# Mutations in a minibinder designed against a Clostridium colicin immunity protein

Target, a Clostridium colicin immunity protein (possibly a single domain): MNNKLSREELIDLVNIIMNSGVDSKTGKEYTDSEVIRMVQIFESNITSPDGSDLIFYPDLCGLKIDASAEEIVDAGLNYKAGENN

Starting binder, 92 residues: MSVIERNKDKLAKLPPEAREFLYEYYEKGGRAERSSKDVYGLDMSKEQALILYEVASEVLDELAREGVLSPKKAKLLHYADLFSMKKALERQ

The predicted pose of the binder on its target:
Amino acid sequence: MNNKLSREELIDLVNIIMNSGVDSKTGKEYTDSEVIRMVQIFESNITSPDGSDLIFYPDLCGLKIDASAEEIVDAGLNYKAGENN
Amino acid sequence: MSVIERNKDKLAKLPPEAREFLYEYYEKGGRAERSSKDVYGLDMSKEQALILYEVASEVLDELAREGVLSPKKAKLLHYADLFSMKKALERQ
């Protein structure tokens, strides 16, 4: 069975990464190592070849520079192999 | 003395594309034509990847001190560099 995260769980992960490792819902602070693990988890759960660039460099991936966690996750999950040039 | 000038000798050890990444980071406030993943994917030794990470971190810290980057954005780019550097070291 895949240990896949839901869309909502991925959005929560990306929000933590984008909020300097702090979960705004709980106030929990994660170490840098824990955040890097969250980036690895994000990459393993999406199909886009852009991977973590979606989070760190969204404008290089065709997103707005200020893309939301939702937009980032949706781009990662909705990738279709025949669309890249 | 700027962060670029302080690190001139370290920069000389890097491939040209990595030096350009650091110049763009500094000149454009943390933006570059290439992502950290692309730069750390260059043909570099472990020593070069560590140097790149060290200097990139200093550039981001200076941009944050100067108010060019918010603390959140600076930290986000630190994660990008850390993640990419660790992946590069694992490949070797």

The target site comprised a largely hydrophobic helical surface (I17, M18, V35, I36, V39, F56), bordered by acidic D32, E43 and D53 and by loops carrying S20, G21 and Y57. Binder helix 5 lay across this surface, while helix 3 and the preceding loop approached target Y57.

All structures and effects described here were computed, not measured experimentally. Each variant was compared with the reference, the best design so far.

## F21->V and E33->D

Binder F21 (helix 2) grazed target Y57, and E33 (loop) grazed target L60. Mutating both left predicted affinity about the same. V21 made no steady contact and D33 stayed marginal, suggesting that neither position contributed much.

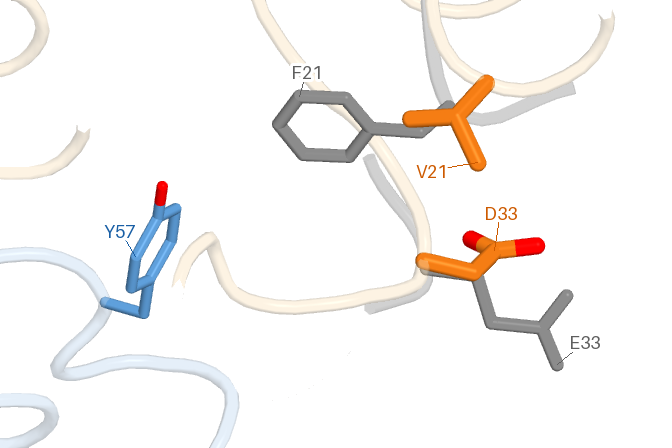
F21->V and E33->D with target Y57; old side chains are gray, new ones orange and target residues blue. Each close-up shows one of several predicted models, with close polar atoms joined by dashes; the text counts only contacts that most of the models share.

## L76->A and Y79->L

In binder helix 5, L76 packed against target I17, M18 and F56, while Y79 lay among target I17, S20, D32, V35, I36 and F56, hydrogen-bonding to the S20 and G21 backbone. Predicted binding was weaker after the double mutation. A76 only brushed F56, and L79 lost the hydrogen bonds and some packing. The smaller residues probably underfilled the surface.

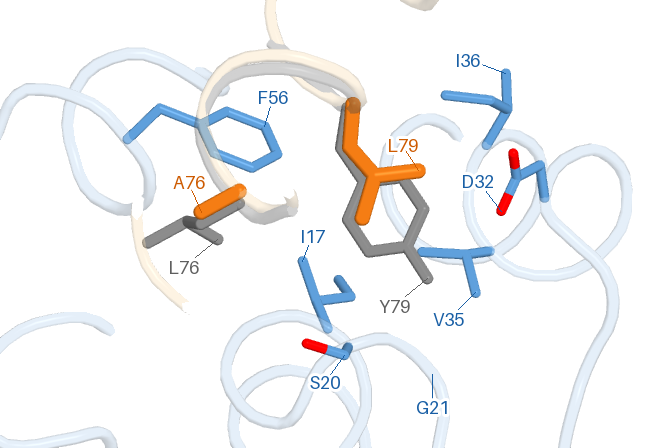
L76->A and Y79->L with target I17, S20, G21 and F56.

## Y79->R and F83->W

This variant replaced binder Y79 together with F83, which rested a turn further along against target I36, V39, Q40, E43 and S52. Predicted affinity fell sharply. The complex could not be modelled with confidence, so neither new contacts nor a cause could be assigned.

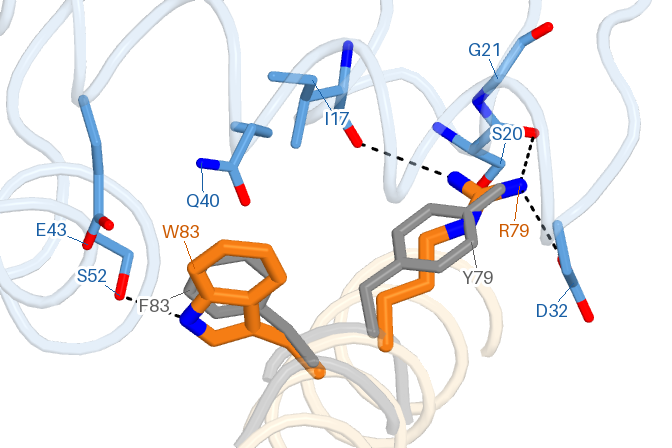
Y79->R and F83->W with target S20, D32, Q40 and E43.

## K37->R and L82->F

Binder K37 (helix 3) hydrogen-bonded to the target D50 backbone, and L82 (helix 5) touched target I36. The pair was predicted to be harmless. R37 added a salt bridge to target D53 and a bond to the P49 backbone, and F82 still met I36. Solvent exposure may have limited the value of the polar contacts.

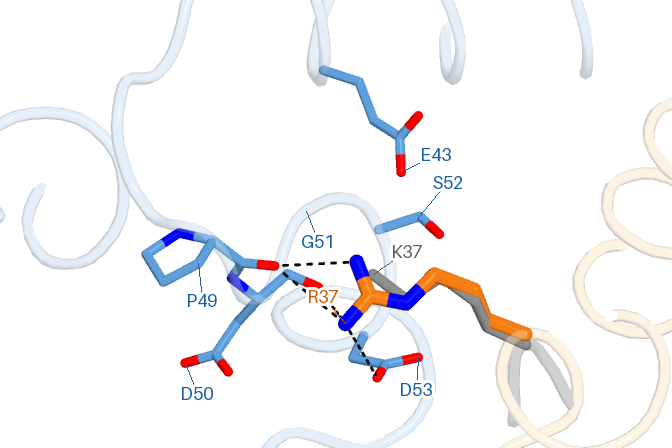
K37->R with target P49, D50 and D53.

## S84->N

Binder S84 (helix 5) had no stable target contact. Predicted affinity was essentially unchanged with asparagine, which likewise found no partner.

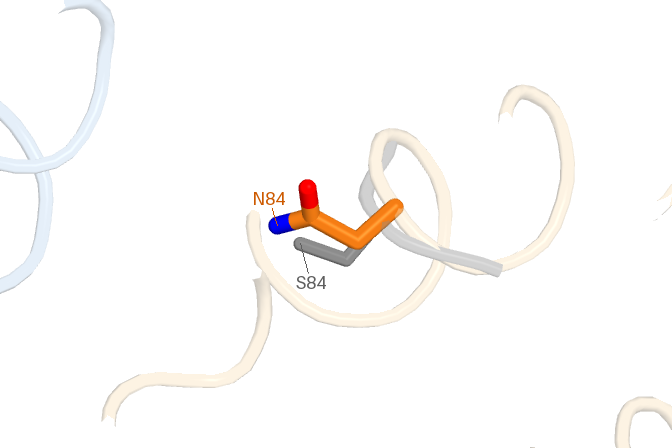
S84->N, with no target residue near enough to draw.

## S35->L and K75->E

Binder S35 (loop) hydrogen-bonded to target D53 and touched Y57; K75 (helix 5) formed a salt bridge with target D32. Predicted binding held steady when both were replaced. E75 put like charge beside D32, and binder Y25 and S36 each lost a hydrogen bond to target Y57. Packing of L35 against target Y57 and L60 may have compensated.

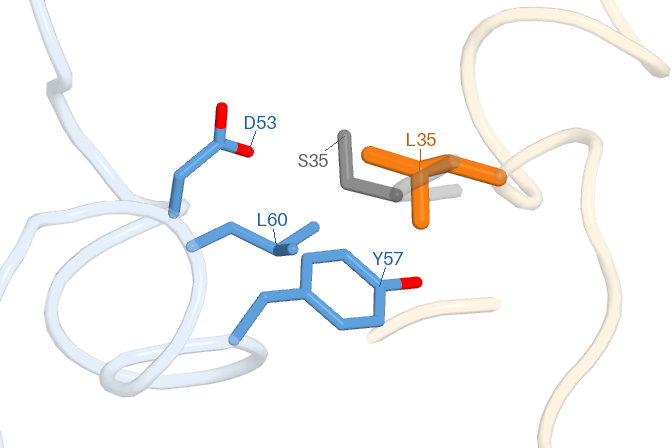
S35->L with target D53, Y57 and L60.

## H78->Y

Binder H78 (helix 5) did not steadily engage the target. Tyrosine was predicted to be harmless. It reached target D32 with a hydrogen bond, perhaps worth little in competition with water.

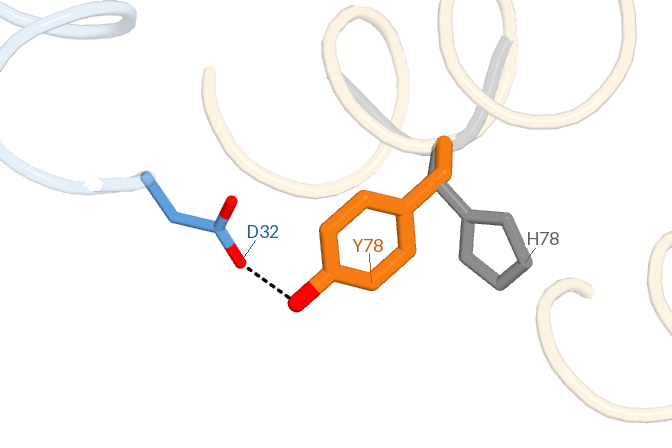
H78->Y with target D32.

## L11->I and A80->G

Binder L11 (helix 1) made no lasting contact, whereas A80 (helix 5) packed against target F56 and Y57. Predicted affinity rose, and this variant became the reference. I11 remained off the interface, G80 only skimmed F56, and binder K37 gained a bond to the target P49 backbone. These contacts did not readily explain the gain.

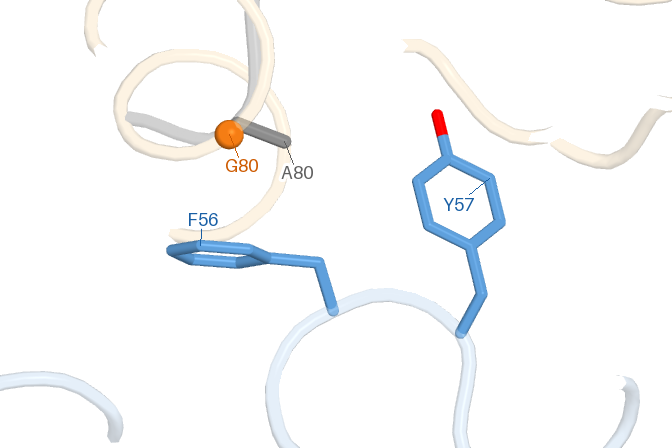
A80->G with target F56 and Y57.

## G80->A and K87->R

Binder G80, just touching target F56, was reverted, and K87 (helix 5), paired with target E43, became arginine. Predicted affinity hardly moved. A80 regained its packing and R87 kept the salt bridge. Glycine therefore seemed unnecessary, unless R87 masked its loss.

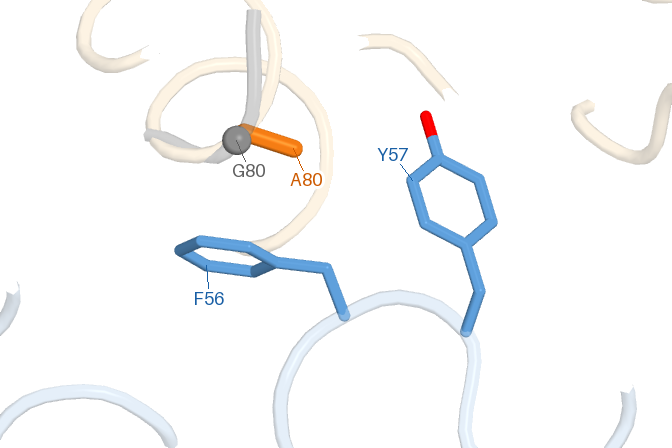
G80->A with target F56 and Y57.

## L76->V

Binder L76, against target I17, M18 and F56, was shortened to valine. The mutation was predicted to be harmless. V76 lost I17 but retained M18 and F56, which apparently sufficed.

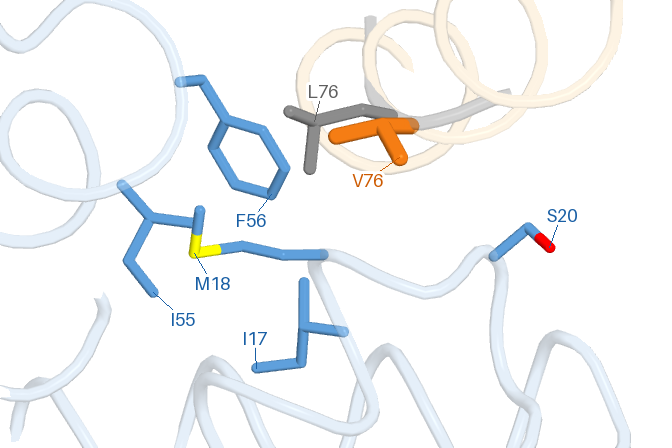
L76->V with target I17, M18 and F56.

## A32->W and Y79->W

Tryptophan replaced both binder A32 (loop), which grazed target L60, and Y79, which bonded to the target S20 and G21 backbone. Predicted affinity was lower. W32 found no steady partner; W79 packed broadly but hydrogen-bonded to target D32 instead. Loss of the backbone bonds was a plausible cause, although W32 may have contributed.

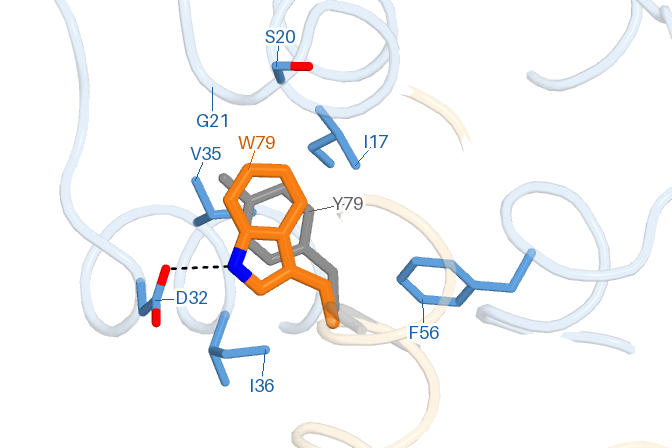
Y79->W with target S20, G21, D32 and F56.

## Y79->K

Binder Y79, spanning the target's S20 loop and hydrophobic surface, was mutated alone. Lysine was predicted to be harmful. K79 contacted only target D32, forming a salt bridge while binder K75 lost its own. An ion pair apparently could not replace the ring's packing and the hydroxyl's hydrogen bonds.

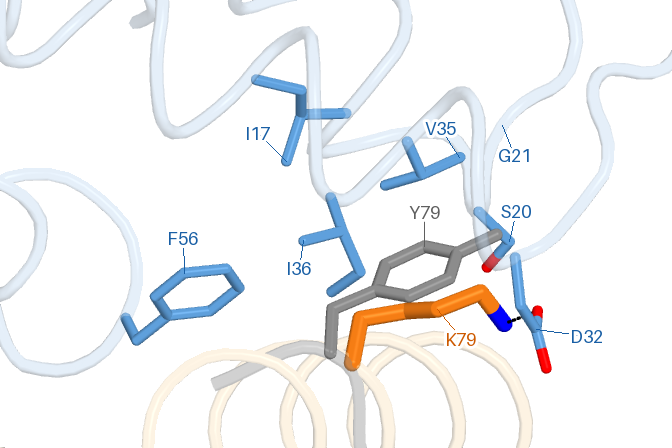
Y79->K with target S20, G21, D32 and F56.

## E33->I and L76->Y

Binder E33 lay at the fringe near target L60, and L76 sat against target I17, M18 and F56. With both mutated, predicted binding was much weaker. I33 remained peripheral, while Y76 lost target I17 and reached I55, bonding to its backbone. The ring may have been too bulky for a site that accepted leucine and valine, though its effect was not isolated.

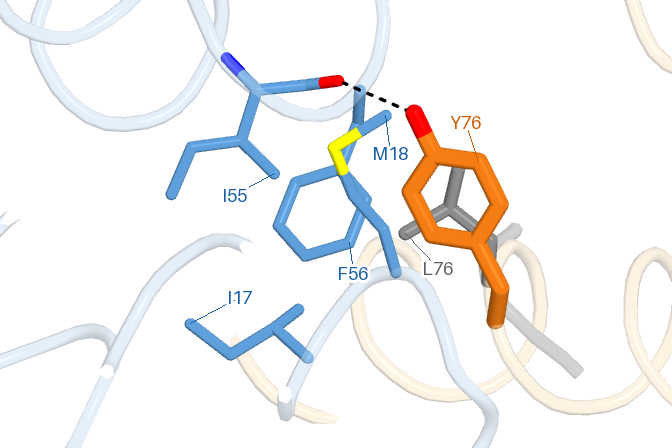
L76->Y with target I17, M18, I55 and F56.

## A32->V

Binder A32, in slight contact with target L60, became valine. Predicted affinity was higher, and the mutation was carried into the reference. V32 packed against target Y57. This nonpolar contact probably outweighed the backbone hydrogen bonds lost by binder S36 and K37, and suited the position better than tryptophan, which had made no steady contact.

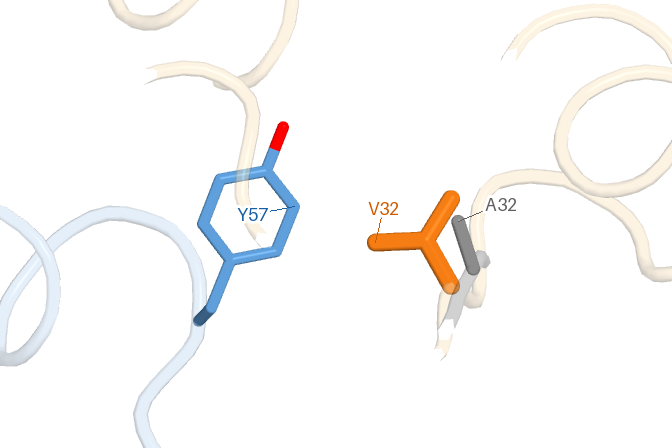
A32->V with target Y57.

## S35->F and F83->I

Binder S35 contacted target D53 and Y57, and F83 covered target I36, V39, Q40, E43 and S52. Predicted affinity fell steeply for this variant. F35 packed against target D53, Y57 and L60 without the hydrogen bond, and I83 lost Q40, E43 and S52 while gaining F56. Because leucine had been tolerated at 35, losing the ring at 83 seemed the likelier cause, but crowding by F35 remained possible.

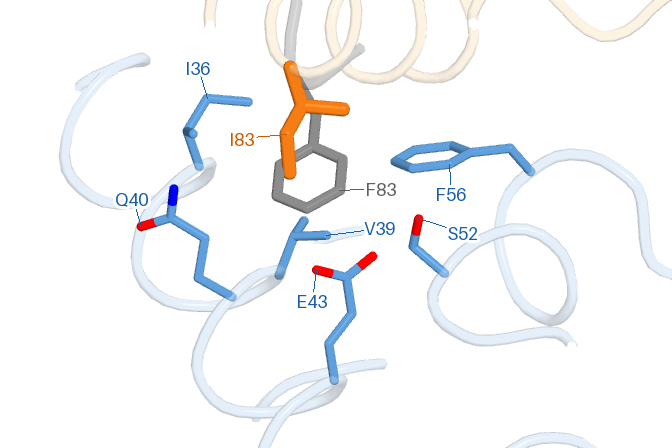
F83->I with target I36, V39, Q40, E43, S52 and F56.

## F83->Y

Binder F83, lying between target I36 and E43, received a hydroxyl. Predicted binding was comparable to the reference. Y83 preserved the packing and hydrogen-bonded to E43, suggesting that the ring mattered more than the added bond.

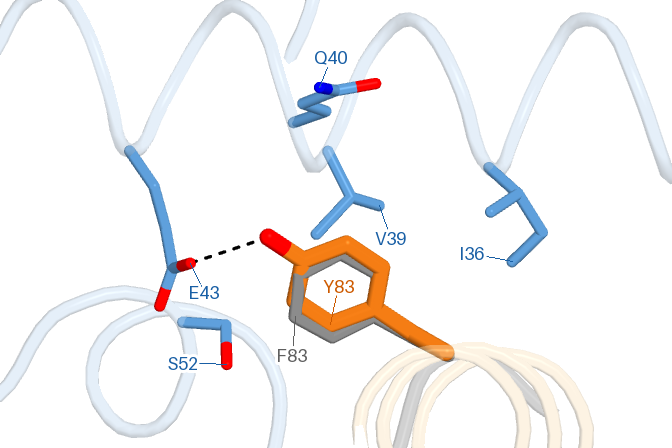
F83->Y with target I36, V39, Q40, E43 and S52.

## E33->Q and S36->T

Binder E33 brushed target L60, and S36 (helix 3) packed against and hydrogen-bonded to target Y57. These mutations were predicted to be harmless. Q33 stayed marginal and T36 kept only the packing, so the hydrogen bond appeared dispensable.

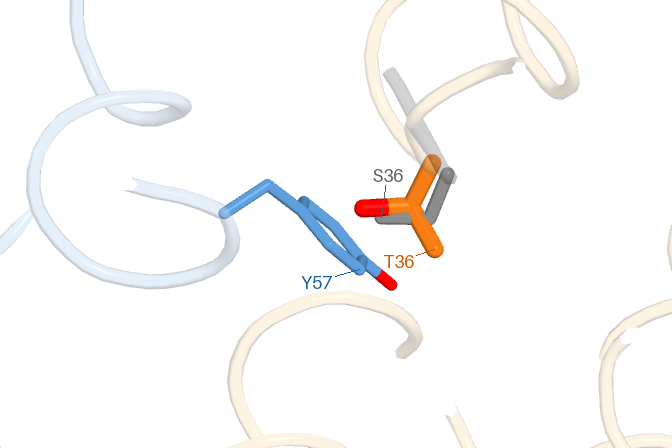
S36->T with target Y57.

## Y25->L and R31->I

Binder Y25 (helix 2) hydrogen-bonded to target Y57, while R31 (loop) formed a salt bridge with target D59 and touched I65. Predicted affinity rose, making this variant the reference. L25 had no steady contact, I31 only grazed D59 and I65, and binder S36 lost its bond to Y57. Binder K37 lost a salt bridge to target E43 but regained the P49 backbone. The contacts left the gain unexplained, and neither mutation was tested alone.

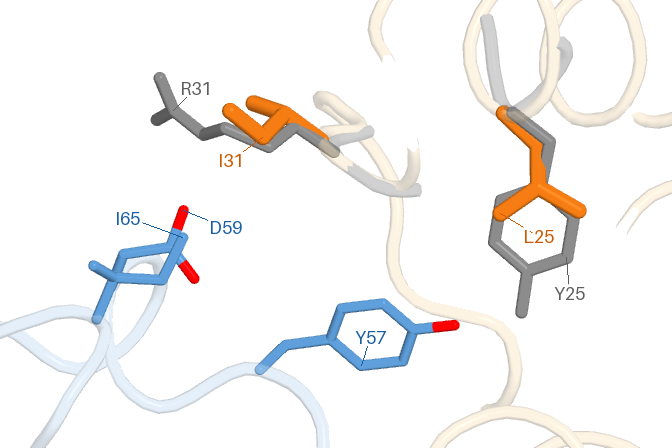
Y25->L and R31->I with target Y57, D59 and I65.

## The final design and what the predictions favor

The best design carried L11->I, Y25->L, R31->I, A32->V and A80->G. Its interface was modelled confidently, and predicted binding was much stronger than at the start.

Final binder: MSVIERNKDKIAKLPPEAREFLYELYEKGGIVERSSKDVYGLDMSKEQALILYEVASEVLDELAREGVLSPKKAKLLHYGDLFSMKKALERQ

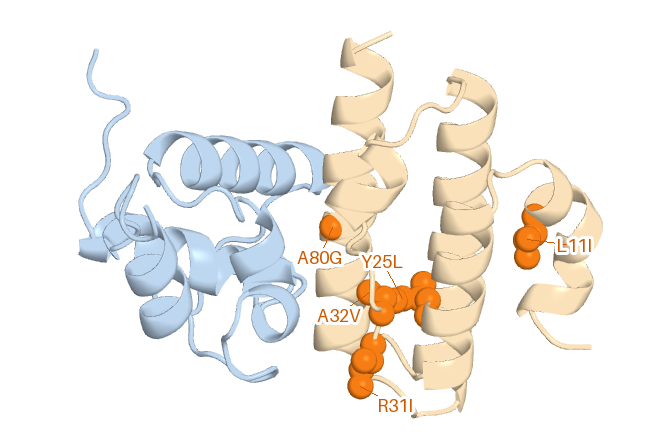
The final complex, with the target pale blue, the binder pale orange and mutated side chains as orange spheres.

The predictions favored an interface carried by binder helix 5: a medium aliphatic residue (leucine or valine) at 76 against target M18 and F56, tyrosine at 79 to combine packing with bonds to the target S20 and G21 backbone, and phenylalanine or tyrosine at 83 over target I36 and V39. They also favored valine at binder position 32 against target Y57 and, as a pair, leucine at 25 with isoleucine at 31.

The changes to avoid were replacement of Y79 and, on evidence from double mutations only, alanine or tyrosine at 76 and isoleucine or tryptophan at 83. Extra hydrogen bonds and salt bridges to the target's acidic rim brought no clear predicted benefit.